Shaping a minibinder against a flavorubredoxin

The starting design was a 94-residue minibinder with two helices, long loops and a single strand. It was modelled against a sequence, possibly one domain, from the anaerobic nitric oxide reductase flavorubredoxin of an Anaerolineales bacterium.

Target sequence: MYGNTERMMEVVAQGIMDEGVPVNIYNVSRVTISKILPSLWLNRGVMIGAPTYEGGLFPDMAHVMKMALRKHIFNKYTAGFGSHAWLGGGQREYNGRIEALKWTPFGNFEFKGAPDSEEMSKGRQFGAEFARFIKNV

Starting binder: SPFRLVDPDAPTRFAERVFERVRAQNPDFLAGVEAVDFFDGGDDGDVELSDEDAERMRDALRDLLDESVAEFFGDDDPEENVLFLYALSREPRR

Folding the sequences together gives this model.
């Protein structure tokens, strides 16, 4: 489960790169926010992958979005994805935060905590579709 | 790695240049706050922008992208990149 979830993150990112769109990738729990915010400021598109935590968005991800709001990092294009109860869980808080940031959502993808090969293929396609959306904005 | 990384410090160096340009043009801009503290977002350094100062930052960012993108990013266009942010609830970072 633990390794399969990390692999899903890689698979979604690979979908983006399949479309020729470069990615800057950060684990928000292991990288200081002073490295993240400048990239967020510069990149037009932002993909957010996080688990639901206590009915909401994972706390470290929520903090990044809070700081983005305080620094007025508005008008990005975004997509969200997550395991177990993302839809109606972490996604609900994600939606509220992107509304305050005036970010334009592409869509959301939910996967099981232990995704099988079919879900991996769908995750890769989700990443590719987001990249195509970004290329056309 | 399958993940593409531009020079990982280029966005930070660019953002500091934007901050410094706004300060040079507006000496009162966030007086006493250093660029590194502004982007750090720590408890004591947590600085919220006014709408006016945020507009100055956005204008300076646009100007510097037009002037200096190749200096910081080479042939890469940072606006075309996707920022991929992720979290794992229980997994140690490798």

The binder's strand, V82 to A87, slotted between two target strands, making backbone hydrogen bonds with N24 and Y26 on one side and M47 and G49 on the other. Its helices covered target P38, W41 and L42, while a loop ran past target R70, K71 and H72. All structures here, and every gain, loss or tie, were computational estimates rather than measurements. Mutations always refer to the binder, and the parent sequence means the best design up to that point.

With L5S/F84W/Y86V, predicted binding deteriorated sharply. Position 5 only grazed target N24 before and after, and W84 kept the phenylalanine's pocket contacts while adding target V23. On the same strand, V86 retained its backbone hydrogen bonds but lost the tyrosine's packing against target I25 and Y26. Removing that broad ring was a plausible cost, though the three mutations were not separated.

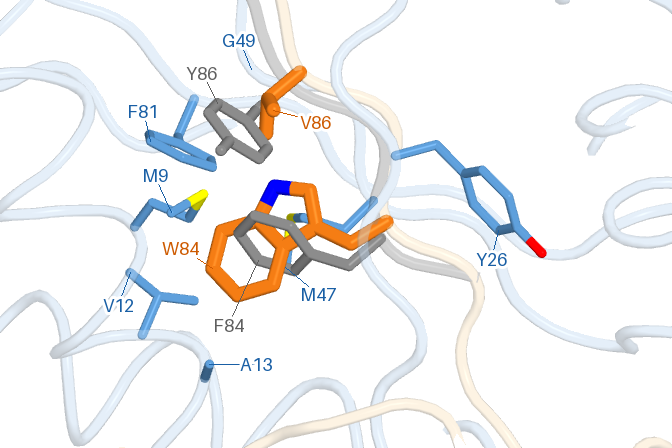
F84W and Y86V near target M9, Y26 and M47, with old side chains gray, new ones orange and target residues blue. Dashes in these pictures mark polar contacts in a single prediction; a bond that most other predictions lack is treated as absent in the text.

F3Y/L5I/F39V versus the parent sequence gave the parent a large predicted advantage. Y3 lost target A13, and I5 remained marginal. In the binder's central loop, F39 had rested against target P38 and W41, whereas the smaller valine hardly reached the surface. This suggested that the patch needed a large hydrophobic side chain.

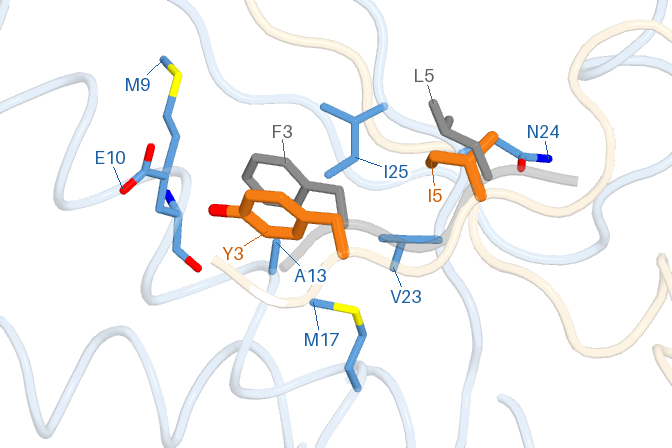
F3Y and L5I beside target A13, M17 and I25.

The L49F/R58L/A87N variant's engagement with the target likely faded. F49 kept the leucine's contacts with target R70 to H72, position 58 stayed peripheral, and N87 added target V28. The contacts did not explain the decline, although placing a polar amide between target V28 and F58 may have been costly.

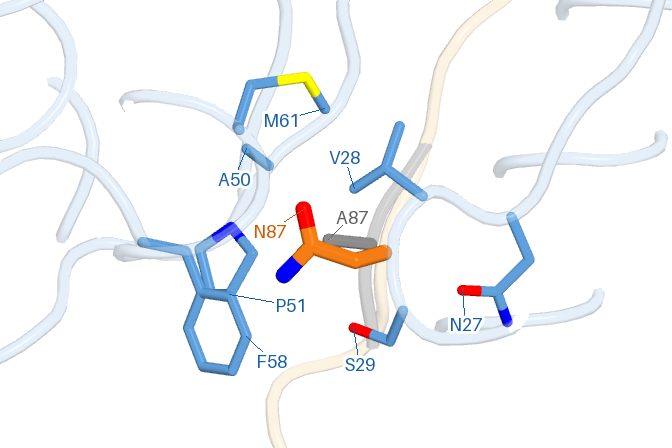
A87N near target V28, P51 and F58.

When L61R/E80K/F84W was introduced, predicted binding improved. On the second helix, R61 kept the contact with target W41, added L42 and hydrogen-bonded to the W41 backbone, despite lying near the positive target K76. Arginine can pack with its long stem while donating hydrogen bonds from its tip. K80 made only glancing contact, and W84 exchanged target I16 for V23 in its hydrophobic pocket. No mutation could be credited alone, and all three entered the parent sequence.

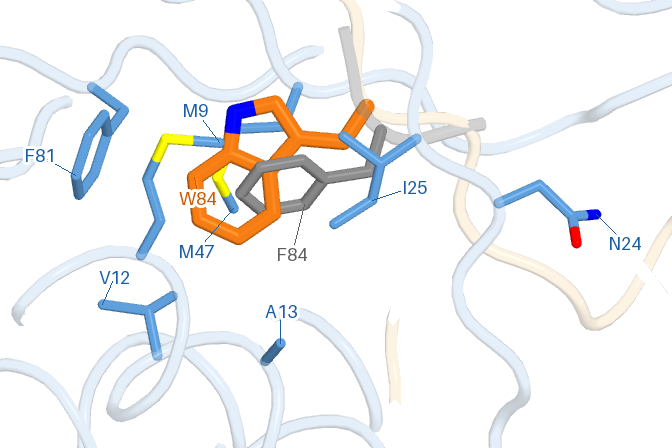
F84W among target M9, V12, I25 and M47.

The D9L/F38L/L85Y variant's predicted affinity decreased greatly. L9 gave up a salt bridge to target K35, and L38 no longer lay against target K71. In the strand, L85 had nestled among hydrophobic residues, but tyrosine lost several, including target V28, I48 and M61, along with the backbone bond to G49. The site was probably too tight for a long, hydroxyl-tipped ring.

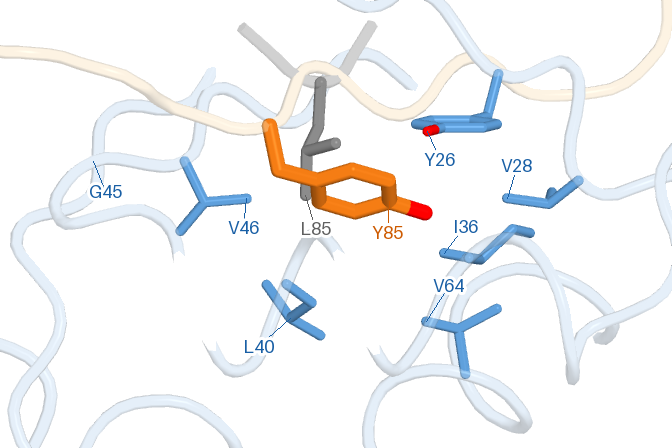
L85Y near target V28, I36 and L40, with the old binder laid onto the new pose.

For K80E/W84F/A87Y, modelled binding fell below that of the parent sequence. E80 remained at the fringe, F84 regained target I16 but lost V23, and Y87 added target V28, S29 and P51. The extra contacts brought no net benefit, perhaps because tryptophan filled the pocket better or because position 87 suited a small residue.

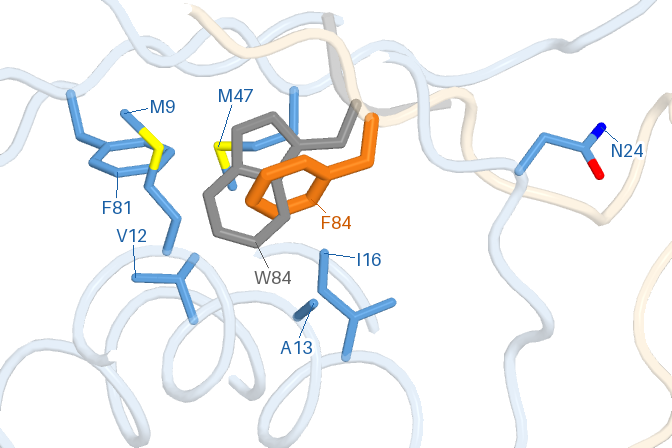
W84F among target M9, I16 and M47.

Between R61Q/V82L/L83R and the parent sequence, the prediction strongly favored the parent. Q61 kept the hydrogen bond to target W41, but the pose shifted and the strand's pairing changed. Positions 82 and 83 lost their backbone bonds to both target strands, and R83 abandoned the leucine's site by target Y26, S39 and L40. A charge in that enclosed space was the likeliest cause.

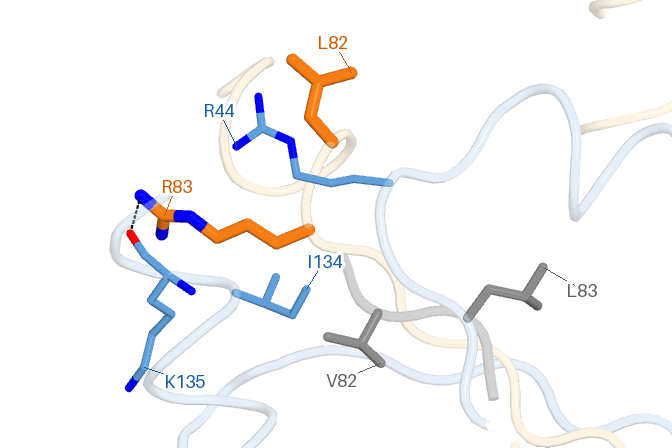
L83R and V82L with target R44, I134 and K135, the old binder laid onto the new pose.

The V36H/G41I/N81Y variant's engagement likely remained steady. H36 made no lasting contact, I41 gained a backbone hydrogen bond to target K71, and Y81 leaned on target P22 as the asparagine had. These loop positions seemed to tolerate larger side chains, but the parent sequence stayed.

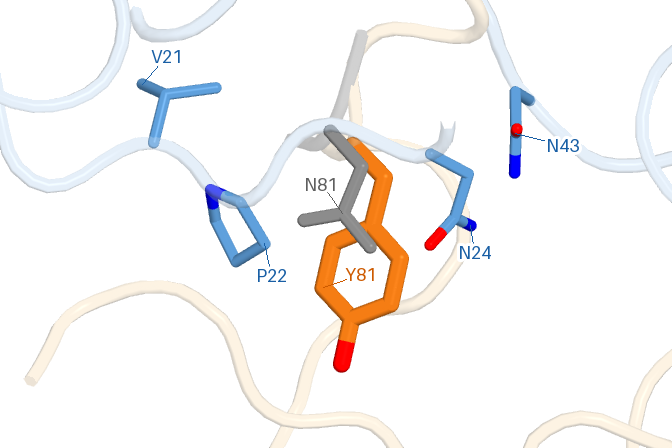
N81Y beside target P22 and N24.

Introducing F38H/V82I/R93S left predicted binding essentially unchanged. H38 preserved both interactions with target K71, and position 93 stayed off the interface. I82 kept the valine's backbone pairing and reached further, to target V21, V23, A131 and I134. The pocket apparently accepted another branched hydrophobic residue, but nothing was carried forward.

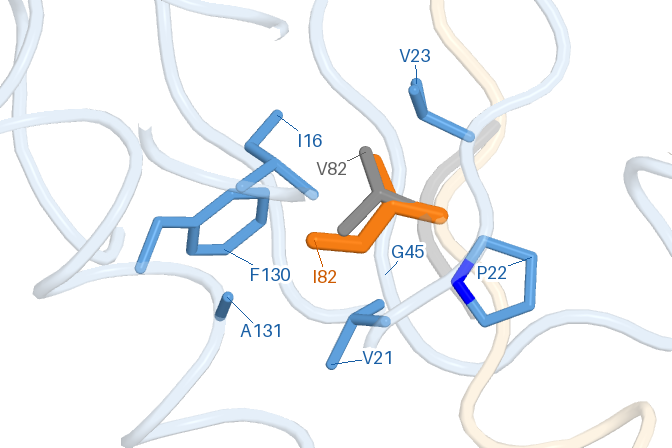
V82I among target I16, V23 and F130.

The expected affinity of R61M/K80N/W84F decreased. M61 still covered target W41 and L42 but lacked arginine's hydrogen bond, N80 was marginal, and F84 again traded target V23 for I16. Both returns to phenylalanine had now fared worse, consistent with a preference for tryptophan, although each had also replaced K80.

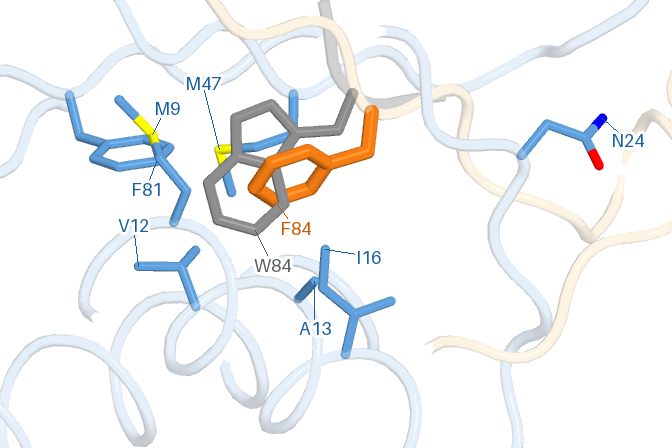
W84F near target V12, A13 and I16.

With F14L/A15K/L83N, predicted binding deteriorated severely. No reliable placement of the binder emerged, so its new contacts were unknown. In the parent sequence, F14 and A15 had lain against target W41, and L83 had sat by target Y26 and L40. Putting charged or polar groups into two such nonpolar contacts probably undermined both the helix and the strand interfaces.

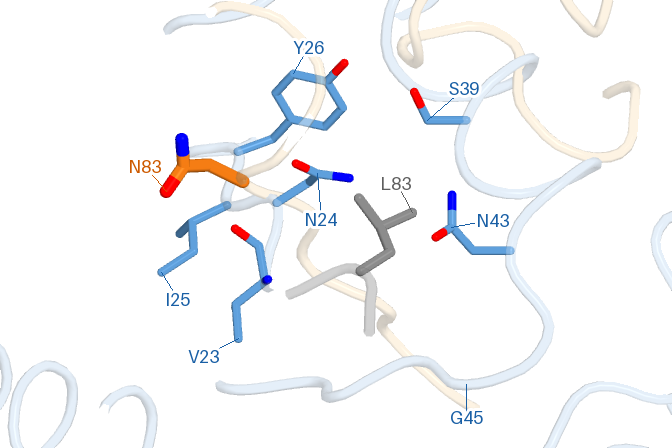
L83N near target Y26, S39 and N43, with the variant laid onto the earlier design's pose.

L5D/L83I/L85H versus the parent sequence came out in the parent's favor in the prediction. D5 lost target N24 and Y26. I83 retained only target N43 and lost its backbone pairing, while H85 lost the bond to target G49 and much of its packing. Since even isoleucine failed to reproduce the contacts of L83, shape appeared to matter as well as hydrophobicity.

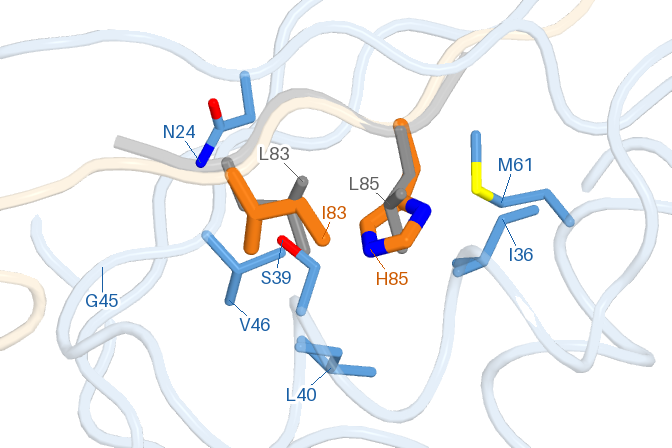
L85H and L83I near target I36, L40 and V46.

The F3Y/P11V/N81S variant's engagement likely intensified. Just ahead of the strand, S81 kept target P22 and gained a backbone hydrogen bond with target G45, extending the pairing. Y3 exchanged target M9 and E10 for M17, and binder R4 now paired with the backbone of target V23. V11 still touched target P38 and L42. The new backbone bonds may have explained the gain, and all three mutations joined the parent sequence. F3Y's presence here also made F39V or L5I the likelier source of that earlier loss.

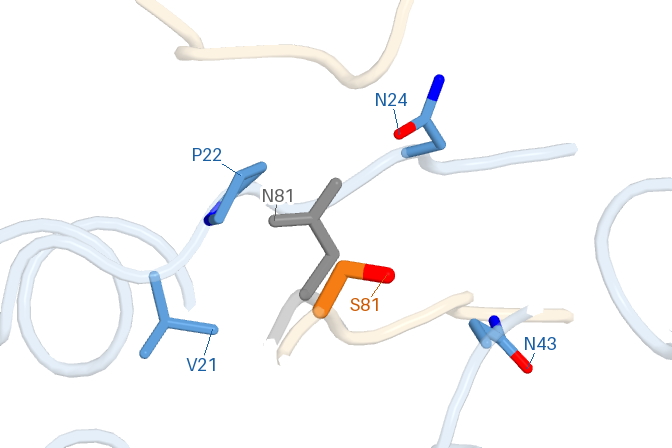
N81S beside target P22, N24 and N43.

When L5F/A15S/L49M was introduced, modelled binding weakened greatly. F5 added target V23, but S15 lost target W41, as did its binder neighbor F14. M49 lost all of the leucine's contacts with target R70 to H72, and hydrogen bonds from binder D51 and R58 to H72 vanished too. The loop and the first helix both seemed to have loosened.

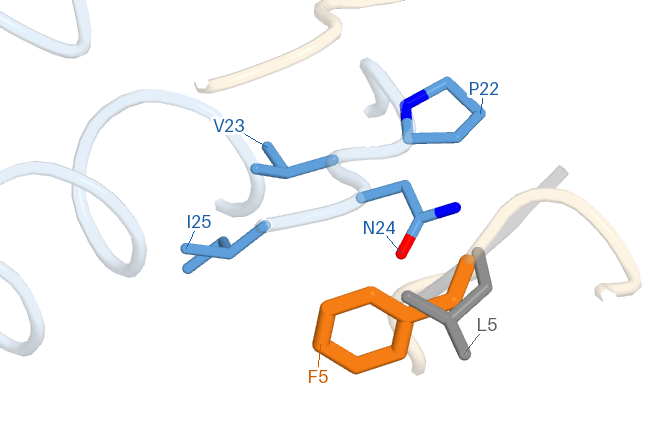
L5F beside target V23 and N24.

The L65P/S81D/L88F variant's predicted affinity dropped. P65 lost the contact with target L42, and proline may also have disturbed the second helix. D81 gained a hydrogen bond to target N24 but lost the backbone bond to G45. New contacts from F88 to target T5 and M9 evidently did not compensate.

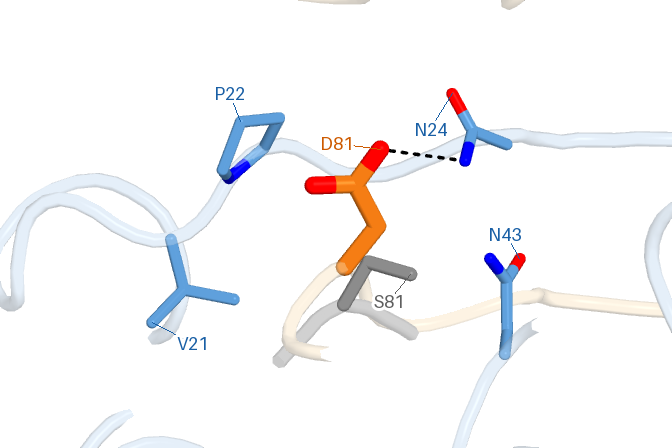
S81D near target P22 and N24.

For G41I/D51H/Y86T, predicted binding fell steeply. I41 made no lasting contact, and H51 lost the aspartate's hydrogen bond to target H72. T86, like the earlier valine, kept the backbone pairing but let go of target I25 and Y26. Two large losses involving a short side chain here suggested that the aromatic ring mattered.

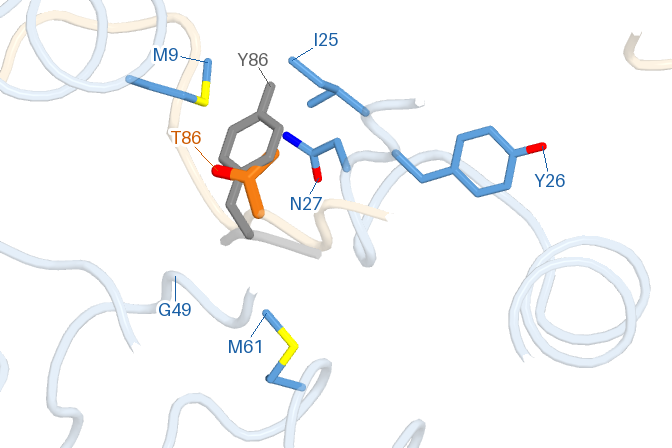
Y86T near target M9, I25 and Y26.

R58K/E79P/P92D versus the parent sequence left the parent far ahead in predicted binding. K58 lost arginine's hydrogen bond to the backbone of target H72. P79 kept the backbone bond with target R44 and added L42, while D92 just brushed the start of the target chain. Binder Y3, R4 and V6 also lost contacts, but these scattered changes did not clearly explain so large a decline.

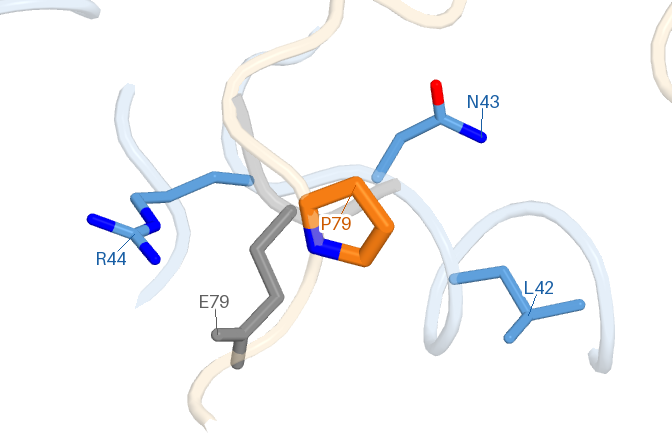
E79P beside target L42, N43 and R44.

The best design was therefore the one carrying F3Y/P11V/L61R/E80K/N81S/F84W. It had a confidently modelled interface and was predicted to bind better than the start.

Final binder: SPYRLVDPDAVTRFAERVFERVRAQNPDFLAGVEAVDFFDGGDDGDVELSDEDAERMRDARRDLLDESVAEFFGDDDPEKSVLWLYALSREPRR

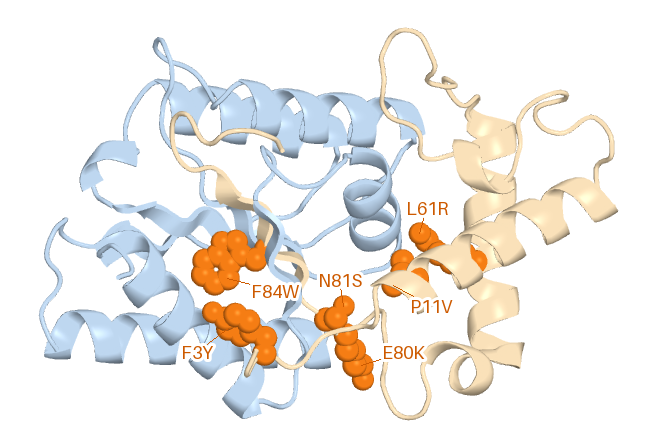
The final complex, with the target pale blue, the binder pale orange and side chains that differ from the start shown as orange spheres.

The predictions favored a binder whose strand paired with both neighboring target strands, though every lesson came from combined mutations. Along that strand, they favored valine or isoleucine at 82 against target I16 and F130, leucine at 83 and 85 beside target L40 and I36, and probably tryptophan at 84 between target M9, I25 and M47. They also favored tyrosine at 86 and alanine at 87, with serine at 81 leading in.

Beyond the strand, the favored design covered target W41 and L42 with nonpolar F14, A15, F39 and L65, with R61 adding a hydrogen bond. It held target R70 to H72 through L49, D51 and R58. The changes to avoid, on these predictions, were polar or ill-fitting side chains at 83 and 85, small ones at 39 and 86, polar ones at 15, and any that gave up the hydrogen bonds to target H72.